Mutations in a minibinder against an OmpR/PhoB-type protein

The target was an OmpR/PhoB-type domain-containing protein from Coriobacteriia, and the sequence used may represent only part of that protein.

Target sequence: MRTNRTNIAITPAEAAELSSALFSSGSAAALELAPVFADIASGRLTAIELAVAGSQTSAAAEPIVIDGLAIDLASRTVKVSGAPVSLTPKEFDILAFLASNRGTVFSKEEIYRAVWQDEYLLDDSNIMAFVRKIRKKIEPEPDNPRYLLTVWGVGYKMAE

Starting 64-residue binder: NDADEVARIFREVLPRMGKRFEVAFENPDFVVYELNLANGYIQIFERKDGSVFDLKMRLRFPRQ

In silico complex, binder last:
């Protein structure tokens, strides 16, 4: 019995089929990648390591809208009742994270880890200060928030 | 977009060859779909809205 979950390799013949399918595309990345797989199929190239970055970082994205708050992830813009609001990059990243997961409560540590992915310093004391600054900019009444809510003893969430 | 189209082609073609992507990682922001092969891997990084923002691969082939 064969129980190998990694036993299936892409063969040169399969690379040729991938090349053909990629050449059929109108996408610039597909057309650049297609000759790479053709070279694999012919044996001119025996190894690859590469990445294809998306040119559309949330262009299928609809703005996230919660009453008067609108967050456009692609342009990194925020509007409140149609008026633009200026956030620092970290303020925007926190707001975008919570809004993309609205209704879910996240602890300060979870927010920190989600937004500072490459950081190794675990010091989440700054999250409360960031939340306060965001509220001053987006909340009609920052001391009585309607969008960015505290769940005492647990963390923060974006209203549904 | 460029990464979406490449991912679409791979997800269309590779299953016909018996090669199926599986979820390797998921967090609130995105999912990683991975094809783990004897000669490498292909990973598709997809946001929760369905857009692909990265596609990574490492493949090795024997010489003829």
């Amino acid at each position: 019995m064969r129980t190998n979950r990694t036993n299936i390799a892409i063969t040169p013949a399969e690379a040729a089929e991938l090349s053909s399918a990629l050449f059929s595309s109108g996408s610039a990345a597909a057309l650049e990648l297609a000759p790479v797989f053709a070279d694999i199929a012919s044996g001119r190239l025996t190894a690859i390591e590469l990445a294809v970055a998306g040119s559309q970082t949330s262009a299928a994205a609809e703005p996230i809208v919660i009453d008067g708050l609108a967050i456009d992830l692609a342009s990194r813009t925020v509007k409140v009742s149609g008026a633009p609001v200026s956030l620092t990059p970290k303020e925007f990243d926190i707001l975008a994270f919570l809004a993309s997961n609205r209704g879910t409560v996240f602890s300060k540590e979870e927010i920190y880890r989600a937004v500072w992915q490459d950081e190794y310093l675990l010091d989440d004391s700054n999250i409360m200060a960031f939340v306060r600054k965001i509220r001053k900019k987006i909340e009609p009444e920052p001391d009585n928030p309607r969008y960015l809510l505290t769940v005492w003893g647990v963390g923060y969430k974006m209203a549904e | 977009n460029d990464a979406d189209e490449v991912a679409r082609i791979f997800r269309e073609v590779l299953p016909r060859m018996g090669k199926r992507f599986e979820v390797a990682f998921e967090n609130p922001d995105f999912v990683v779909y991975e094809l783990n092969l004897a000669n490498g891997y292909i990973q598709i990084f997809e946001r929760k809205d369905g857009s692909v923002f990265d596609l990574k691969m490492r493949l090795r082939f024997p010489r003829q």

The site comprised a helical face of the target, including Leu18, Leu22 and Phe37, an adjacent strand running through Ile48, Leu50 and Val52, and a loop around Ile10. The starting binder laid its helix against the helical face and paired its fourth strand with the target's strand. All structures and binding effects described here came from computation, not experiment. Each mutant was made from the running best, initially the starting binder, and compared with it.

1. The mutant E5L, V6D, I42P underperformed in silico. No reliable pose was obtained, so its contacts were unknown. Binder Glu5 had hydrogen-bonded to target Ser25, which leucine cannot do, and binder Val6 had rested on target Ala29 and Ala30, a poor setting for a charge. Proline at binder position 42, hardly part of the interface, may also have disturbed the third strand.

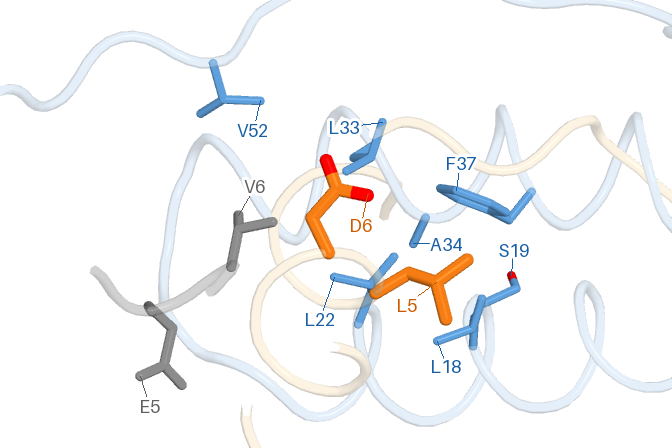
V6D and E5L are overlaid on the earlier pose near target Leu22, Leu33 and Val52, with old side chains gray, new ones orange and target residues blue. Each close-up shows one of several predicted models, with close polar atoms joined by dashes; the description keeps to bonds found in a majority of the models.

2. L14F with N39G was disfavored by the calculation, and the complex could not be modelled with confidence. Binder Leu14 had fitted against target Ile10 and Leu18, where a rigid ring may have been too bulky. Binder Asn39 had touched target Ala9 and hydrogen-bonded to the Ile10 backbone, whereas glycine has no side chain to offer.

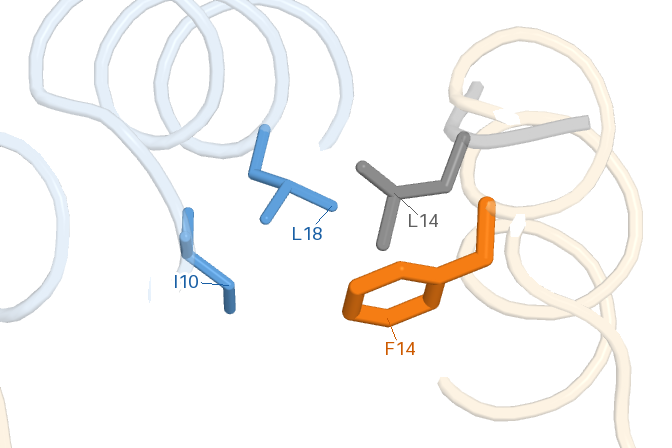
L14F is shown with target Ile10 and Leu18.

3. The combination D2L, K19R, R47E came out behind in the prediction, without a dependable pose. Binder Asp2 had hydrogen-bonded to target Ser27, and binder Lys19 had bonded to the target's Ala9 backbone and formed a salt bridge with Glu14. Binder Arg47 had been peripheral. Arginine preserved the charge at position 19, and the old contacts did not identify the cause.

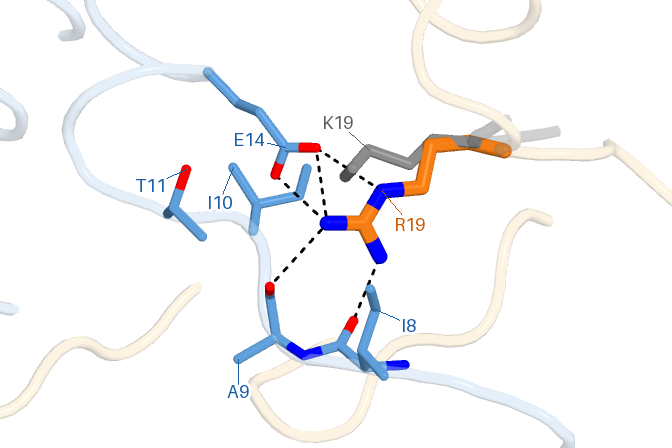
K19R is shown with target Ile8, Ala9, Ile10 and Glu14.

4. Predicted binding was reduced by A38K, F53Y and F61A, and the binder's placement became uncertain. Binder Ala38 and Phe53 had made backbone hydrogen bonds to target Ile8 and Gly54, respectively. Binder Phe61 had covered target Ile10, Thr11, Ile40 and Thr46, so removing its ring was a plausible, though untested, source of the loss.

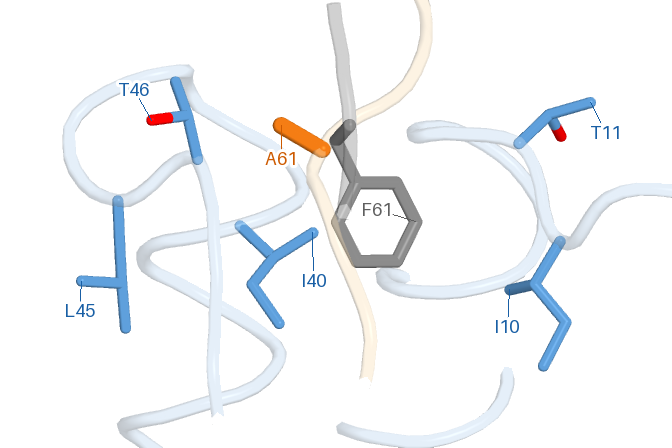
F61A is overlaid on the earlier pose near target Ile10, Ile40 and Thr46.

5. Together, K19I, N39A and K56R were predicted to destabilize the complex. Again no trustworthy pose emerged. Isoleucine could not reproduce the salt bridge from binder Lys19 to target Glu14, and alanine removed the amide of binder Asn39 beside the target's Ile10 loop. Binder Lys56 had only grazed the target, so lost polar contacts at the loop seemed the likelier explanation.

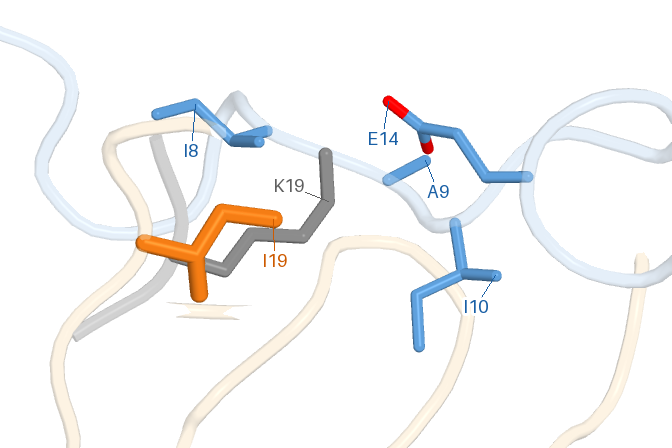
K19I is overlaid on the earlier pose beside target Ile8, Ile10 and Glu14.

6. N36K with D54L outperformed the starting binder by a wide margin in silico and became the running best. Binder position 36, previously marginal, now hydrogen-bonded through its backbone to target Asn7, and binder Ala38 switched its backbone partner from target Ile8 to Asn7. Binder Leu54, like the aspartate before it, only brushed target Ala51 to Gly54. Removing a charge beside that nonpolar stretch may have helped, but the contacts did not clearly account for so large a gain.

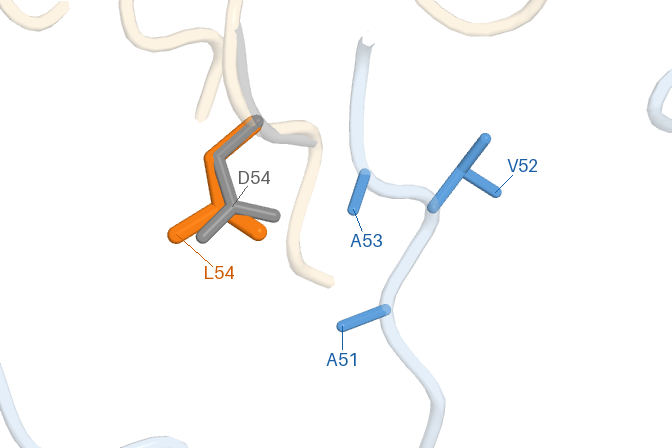
D54L is shown with target Ala51, Val52 and Ala53, with the old binder overlaid on the new pose.

7. The calculation disfavored F10I, E22S and F61W. Binder Phe10 had reached target Leu18, Leu22, Leu33 and Phe37, whereas the shorter isoleucine scarcely reached Leu18. Binder Ser22 lost the glutamate's salt bridge to target Arg5. Binder Trp61 added contact with target Ile48 and a hydrogen bond to the Ile10 backbone, apparently too little to compensate.

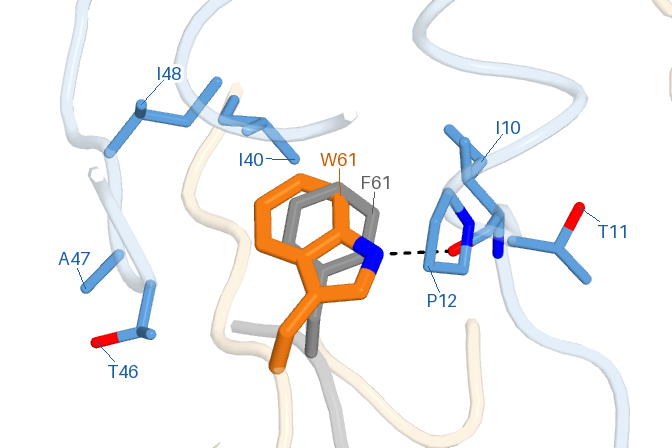
F61W is shown with target Ile10, Ile40, Thr46 and Ile48.

8. The E5F, F53Y mutant came out behind the running best in the prediction. Binder Phe5 lay against target Ser25 and Ser27 but could not keep the glutamate's hydrogen bond to Ser25. Binder Tyr53 retained the backbone bond to target Gly54 and newly touched Phe97 and Asn101. The added aromatic contact seemingly did not offset the lost hydrogen bonds, which included one between the backbones of binder Lys36 and target Asn7.

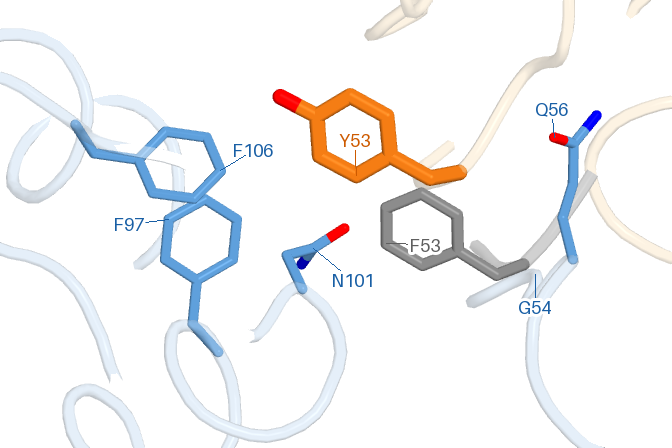
F53Y is shown with target Gly54, Phe97 and Asn101.

9. A3Y and A38M left predicted binding essentially unchanged and were not retained. Binder Tyr3 extended its contact from target Val52 to Ala29 and Gly54, while binder Met38 spread along target Asn7, Ile8 and Ala9. These gains may have been cancelled elsewhere, as binder Asp2 lost its hydrogen bond to target Ser27 and binder Phe10 left target Leu33.

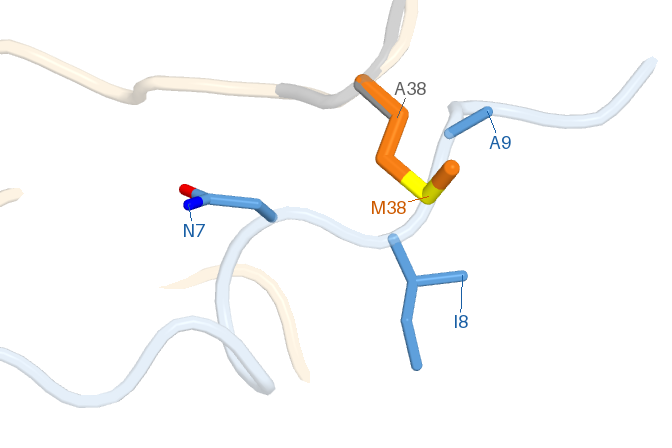
A38M is shown with target Asn7, Ile8 and Ala9, with the old binder overlaid on the new pose.

10. With N1L, V13D and L55K, predicted binding was sharply reduced and no credible pose remained. Binder Asn1 had been marginal, but binder Val13 had touched target Leu18, and binder Leu55 had paired its backbone with target Val52. Placing charges beside both of these hydrophobic residues probably carried a heavy desolvation cost.

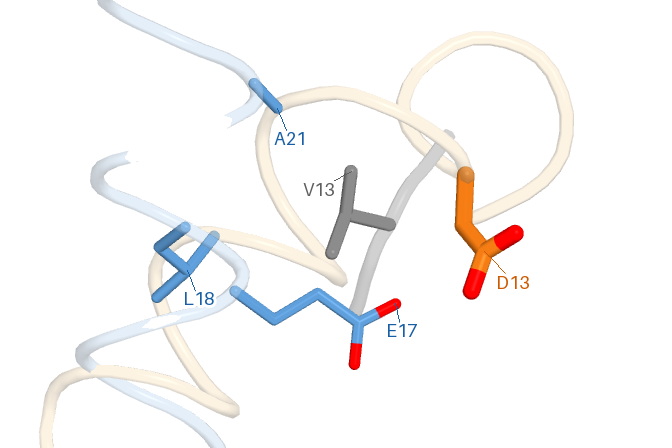
V13D is overlaid on the earlier pose near target Glu17, Leu18 and Ala21.

11. The mutant V23P, N27S, K36N drew level in silico, so the running best stood. Binder position 23 stayed clear of the target, while binder Ser27 gained a hydrogen bond to target Glu110. Restoring binder Asn36 exchanged the hydrogen bonds to target Asn7 for contact with Arg5. This suggested that binder Lys36 was not indispensable, although the accompanying mutations could have masked a loss.

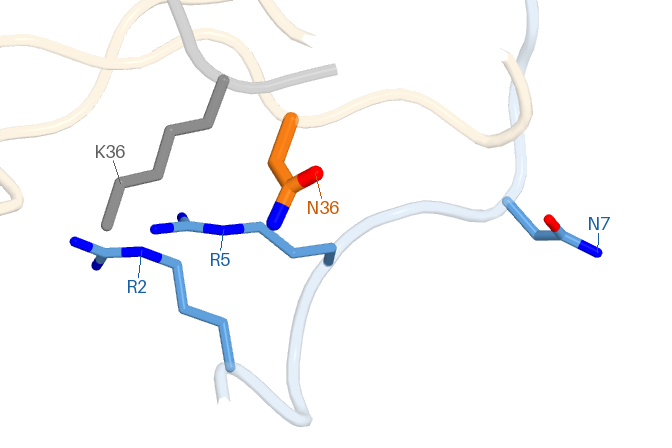
K36N is shown with target Arg2, Arg5 and Asn7.

12. E5Q, E22R and L59Y were strongly disfavored by the calculation, which could not place the binder reliably. Binder Glu5 had hydrogen-bonded to target Ser25, and binder Glu22 had paired with target Arg5, which an arginine would be expected to repel. Binder Leu59 had nestled among target Ile10, Phe37 and Ile48, where tyrosine may have been too large.

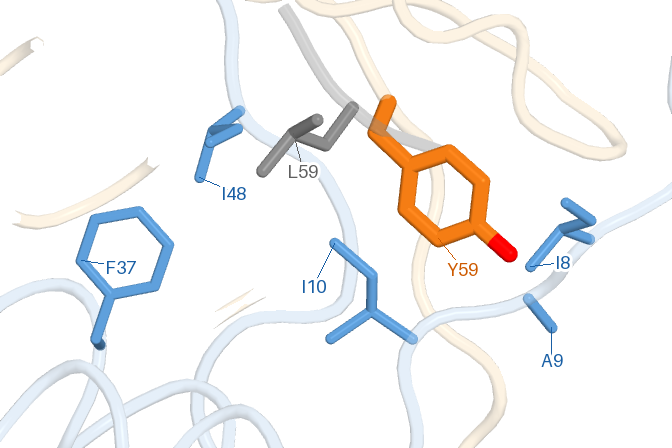
L59Y is shown with target Ile10, Phe37 and Ile48.

13. The set K19Y, F25Y, N27D was predicted to stabilize the complex and was carried forward. Binder Tyr19 replaced the lysine's salt bridge to target Glu14 with hydrogen bonds to Glu14, Arg5 and the Ala9 backbone, while still touching Ile10. The pose shifted, and binder position 25 moved from target Glu110 to Val65, Gly68, Ala70 and Gly82. Binder Asp27 formed a new salt bridge with target Lys79, and binder Phe30 and Val32 met target Pro63 and Val65, respectively. The gain may therefore have reflected this new surface as much as any single mutation.

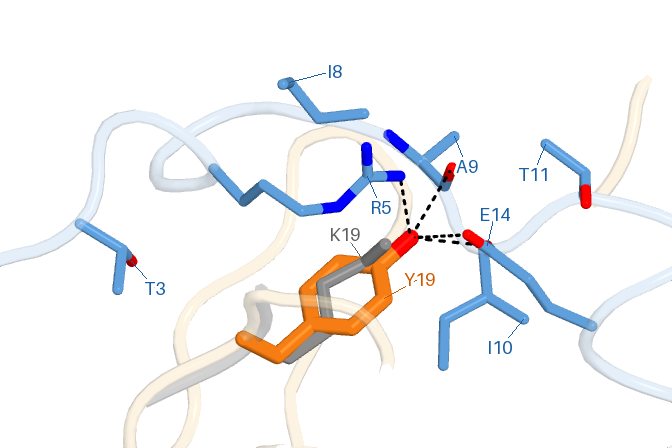
K19Y is shown with target Arg5, Ala9, Ile10 and Glu14, with the old binder overlaid on the new pose.

14. G18H, E26H and N39H made no appreciable difference to predicted binding and were set aside. At binder position 18, a backbone bond to target Thr3 gave way to one with Arg5. Binder position 26 remained at the fringe of target Ser81 and Gly82, and binder His39 lost the asparagine's contact with target Ala9. These small exchanges appeared to balance.

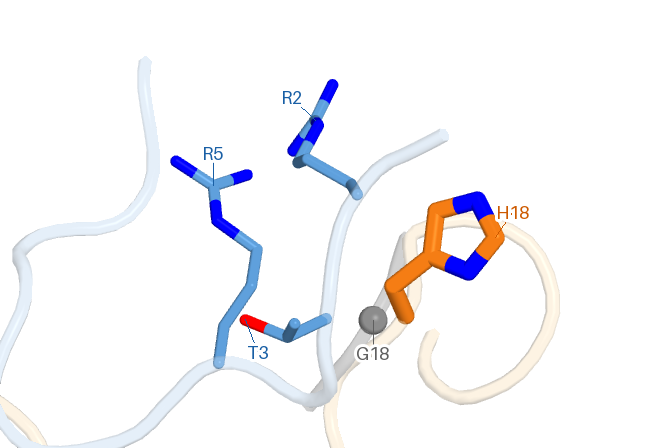
G18H is shown with target Arg2, Thr3 and Arg5.

15. R20W with F30V came out about even in the prediction, leaving the running best in place. Binder Trp20 kept the arginine's contact with target Arg2 and added Asn4. The smaller binder Val30 no longer reached target Pro63, but binder Leu54 now touched that proline, perhaps making up the deficit.

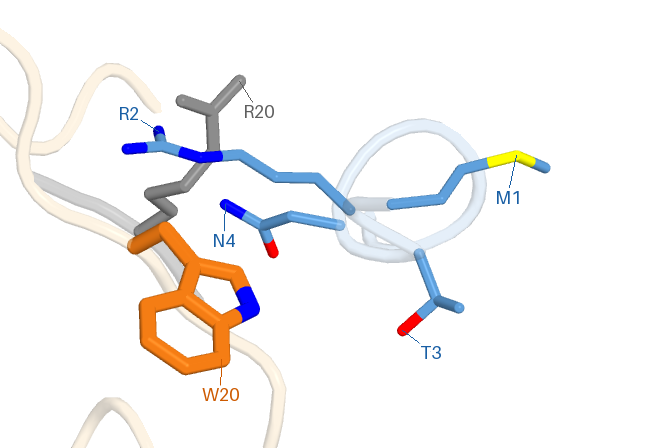
R20W is shown with target Arg2 and Asn4.

16. The mutant F10A, L59F, R60F underperformed severely in silico. Binder Ala10 lost all of the ring's contacts with target Leu18, Leu22, Leu33 and Phe37. Binder Phe59 added target Ile10 to the leucine's partners, and binder Phe60 settled against target Ala47, yet binder Met57 lost contact with target Ile48. Emptying the hydrophobic pocket was the likeliest cause, with crowding along the strand a possible contributor.

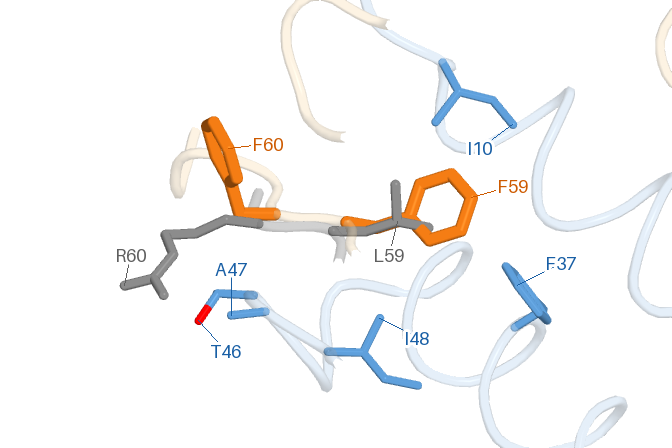
L59F and R60F are shown with target Ile10, Phe37, Ala47 and Ile48.

17. F53Q and L55A reduced predicted binding. Binder positions 53 and 55 kept their backbone pairing with target Gly54 and Val52, although position 53 lost a backbone hydrogen bond to target Thr57. The contacts explained little, but removing large hydrophobic side chains may have weakened the support for this strand.

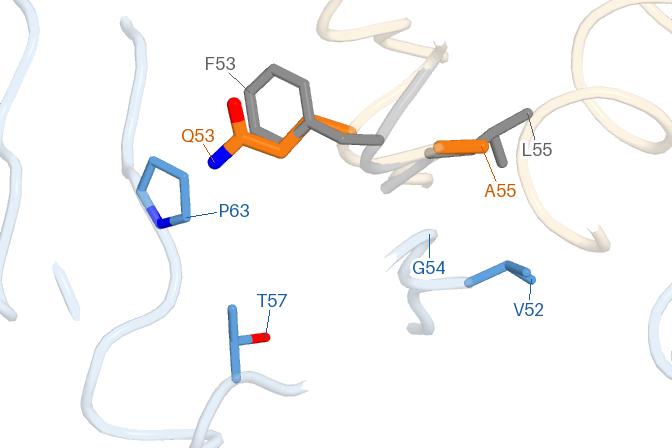
F53Q and L55A are shown with target Val52, Gly54, Thr57 and Pro63.

18. The calculation favored D2P, V6L and F45Y, and this mutant became the running best. Binder Pro2 gave up the aspartate's hydrogen bond to target Ser27, which binder Glu5 took over, and lay against target Val52 and Gly54. Binder Leu6 kept the valine's contacts with target Ala29 and Ala30 and also reached Leu33 and Val52. Binder Tyr45 stayed against target Pro63 and Val65 and added a hydrogen bond to the Val65 backbone. Both fuller hydrophobic contact and the new hydroxyl plausibly contributed.

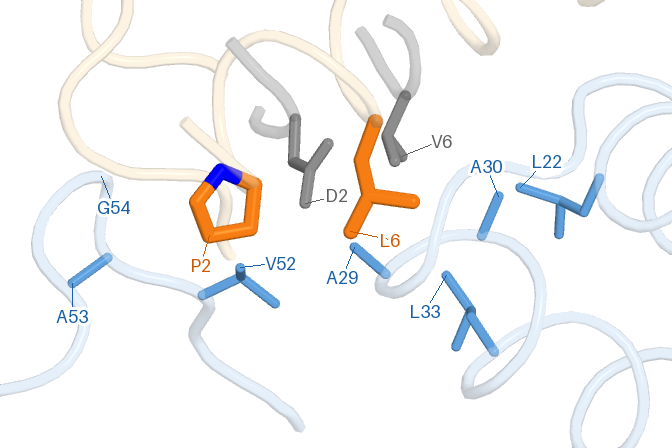
V6L and D2P are shown with target Ala29, Ala30, Leu33, Val52 and Gly54.

19. V13A, Y41W and L55F improved predicted binding and were retained. Binder Phe55 preserved the backbone bond to target Val52 and reached Leu50, which the leucine had not. Binder Trp41 lay against target Arg102, as the tyrosine had. Binder Ala13 largely withdrew from target Leu18 and Ala21, while binder Ile9 and Phe10 regained contact with target Ala21 and Leu22, respectively. The smaller residue may have let the helix settle more closely.

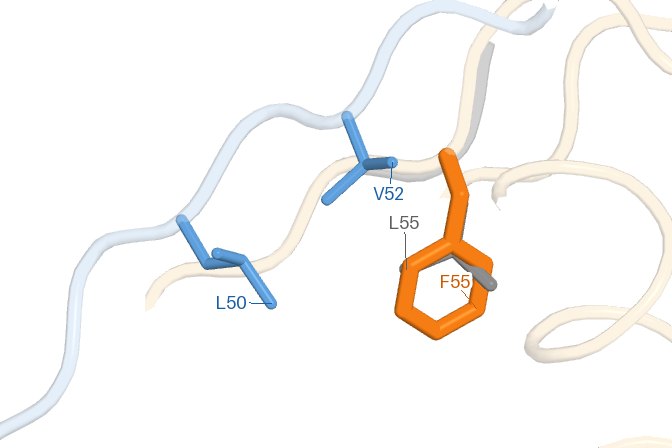
L55F is shown with target Leu50 and Val52.

Mutant 19 was the best design overall and came out far ahead of the starting binder in the prediction, with a confidently modelled interface. It combined the mutations of mutants 6, 13, 18 and 19.

Final binder: NPADELARIFREALPRMGYRFEVAYEDPDFVVYELKLANGWIQIYERKDGSVFLFKMRLRFPRQ

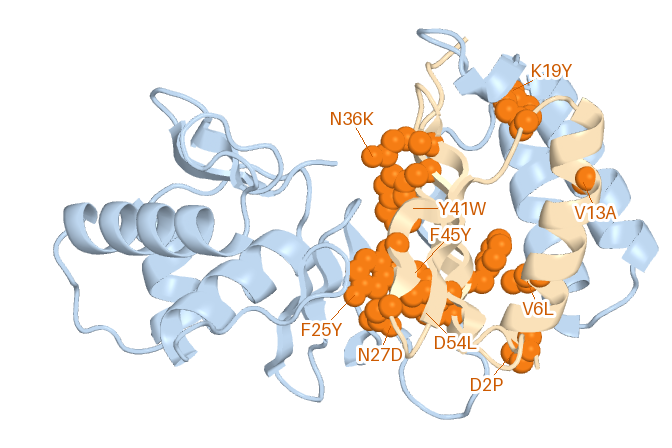
The whole final complex is shown with the target pale blue, the binder pale orange and the side chains that differ from the start as orange spheres.

Because mutations were always made in groups, preferences at single positions remained inferences. On the target's helical face, from Leu18 to Phe37, the predictions favored a hydrophobic binder helix with phenylalanine at position 10, leucine at 6 and a small nonpolar residue at 13. Proline at binder position 2 lay against target Val52, and Glu5 supplied a hydrogen bond at the serine-lined rim. Along the target's Ile48 to Val52 strand, the predictions favored backbone pairing flanked by hydrophobic side chains: binder Phe53, Leu54, Phe55, Met57, Leu59 and Phe61.

Around this core, the favored designs matched polar groups to specific partners. Binder Tyr19 hydrogen-bonded to target Glu14 and the Ala9 backbone, and binder Tyr25 and Tyr45 covered target Val65, with Tyr45 also bonding to its backbone. Salt bridges joined binder Asp27 to target Lys79, binder Lys36 to target Asp67, and binder Arg58 to target Glu49.

The calculation disfavored mutants that put charges at binder positions 6, 13 or 55, shrank Phe10, placed an aromatic ring at 59, or replaced Glu5, Glu22, Phe53 or Phe61. Mutants with larger side chains at the edges, such as Tyr3, Trp20 and Met38, gained contacts without a net predicted benefit. Overall, the predictions favored a well-filled, uncharged core and intact strand pairing, bordered by complementary polar contacts.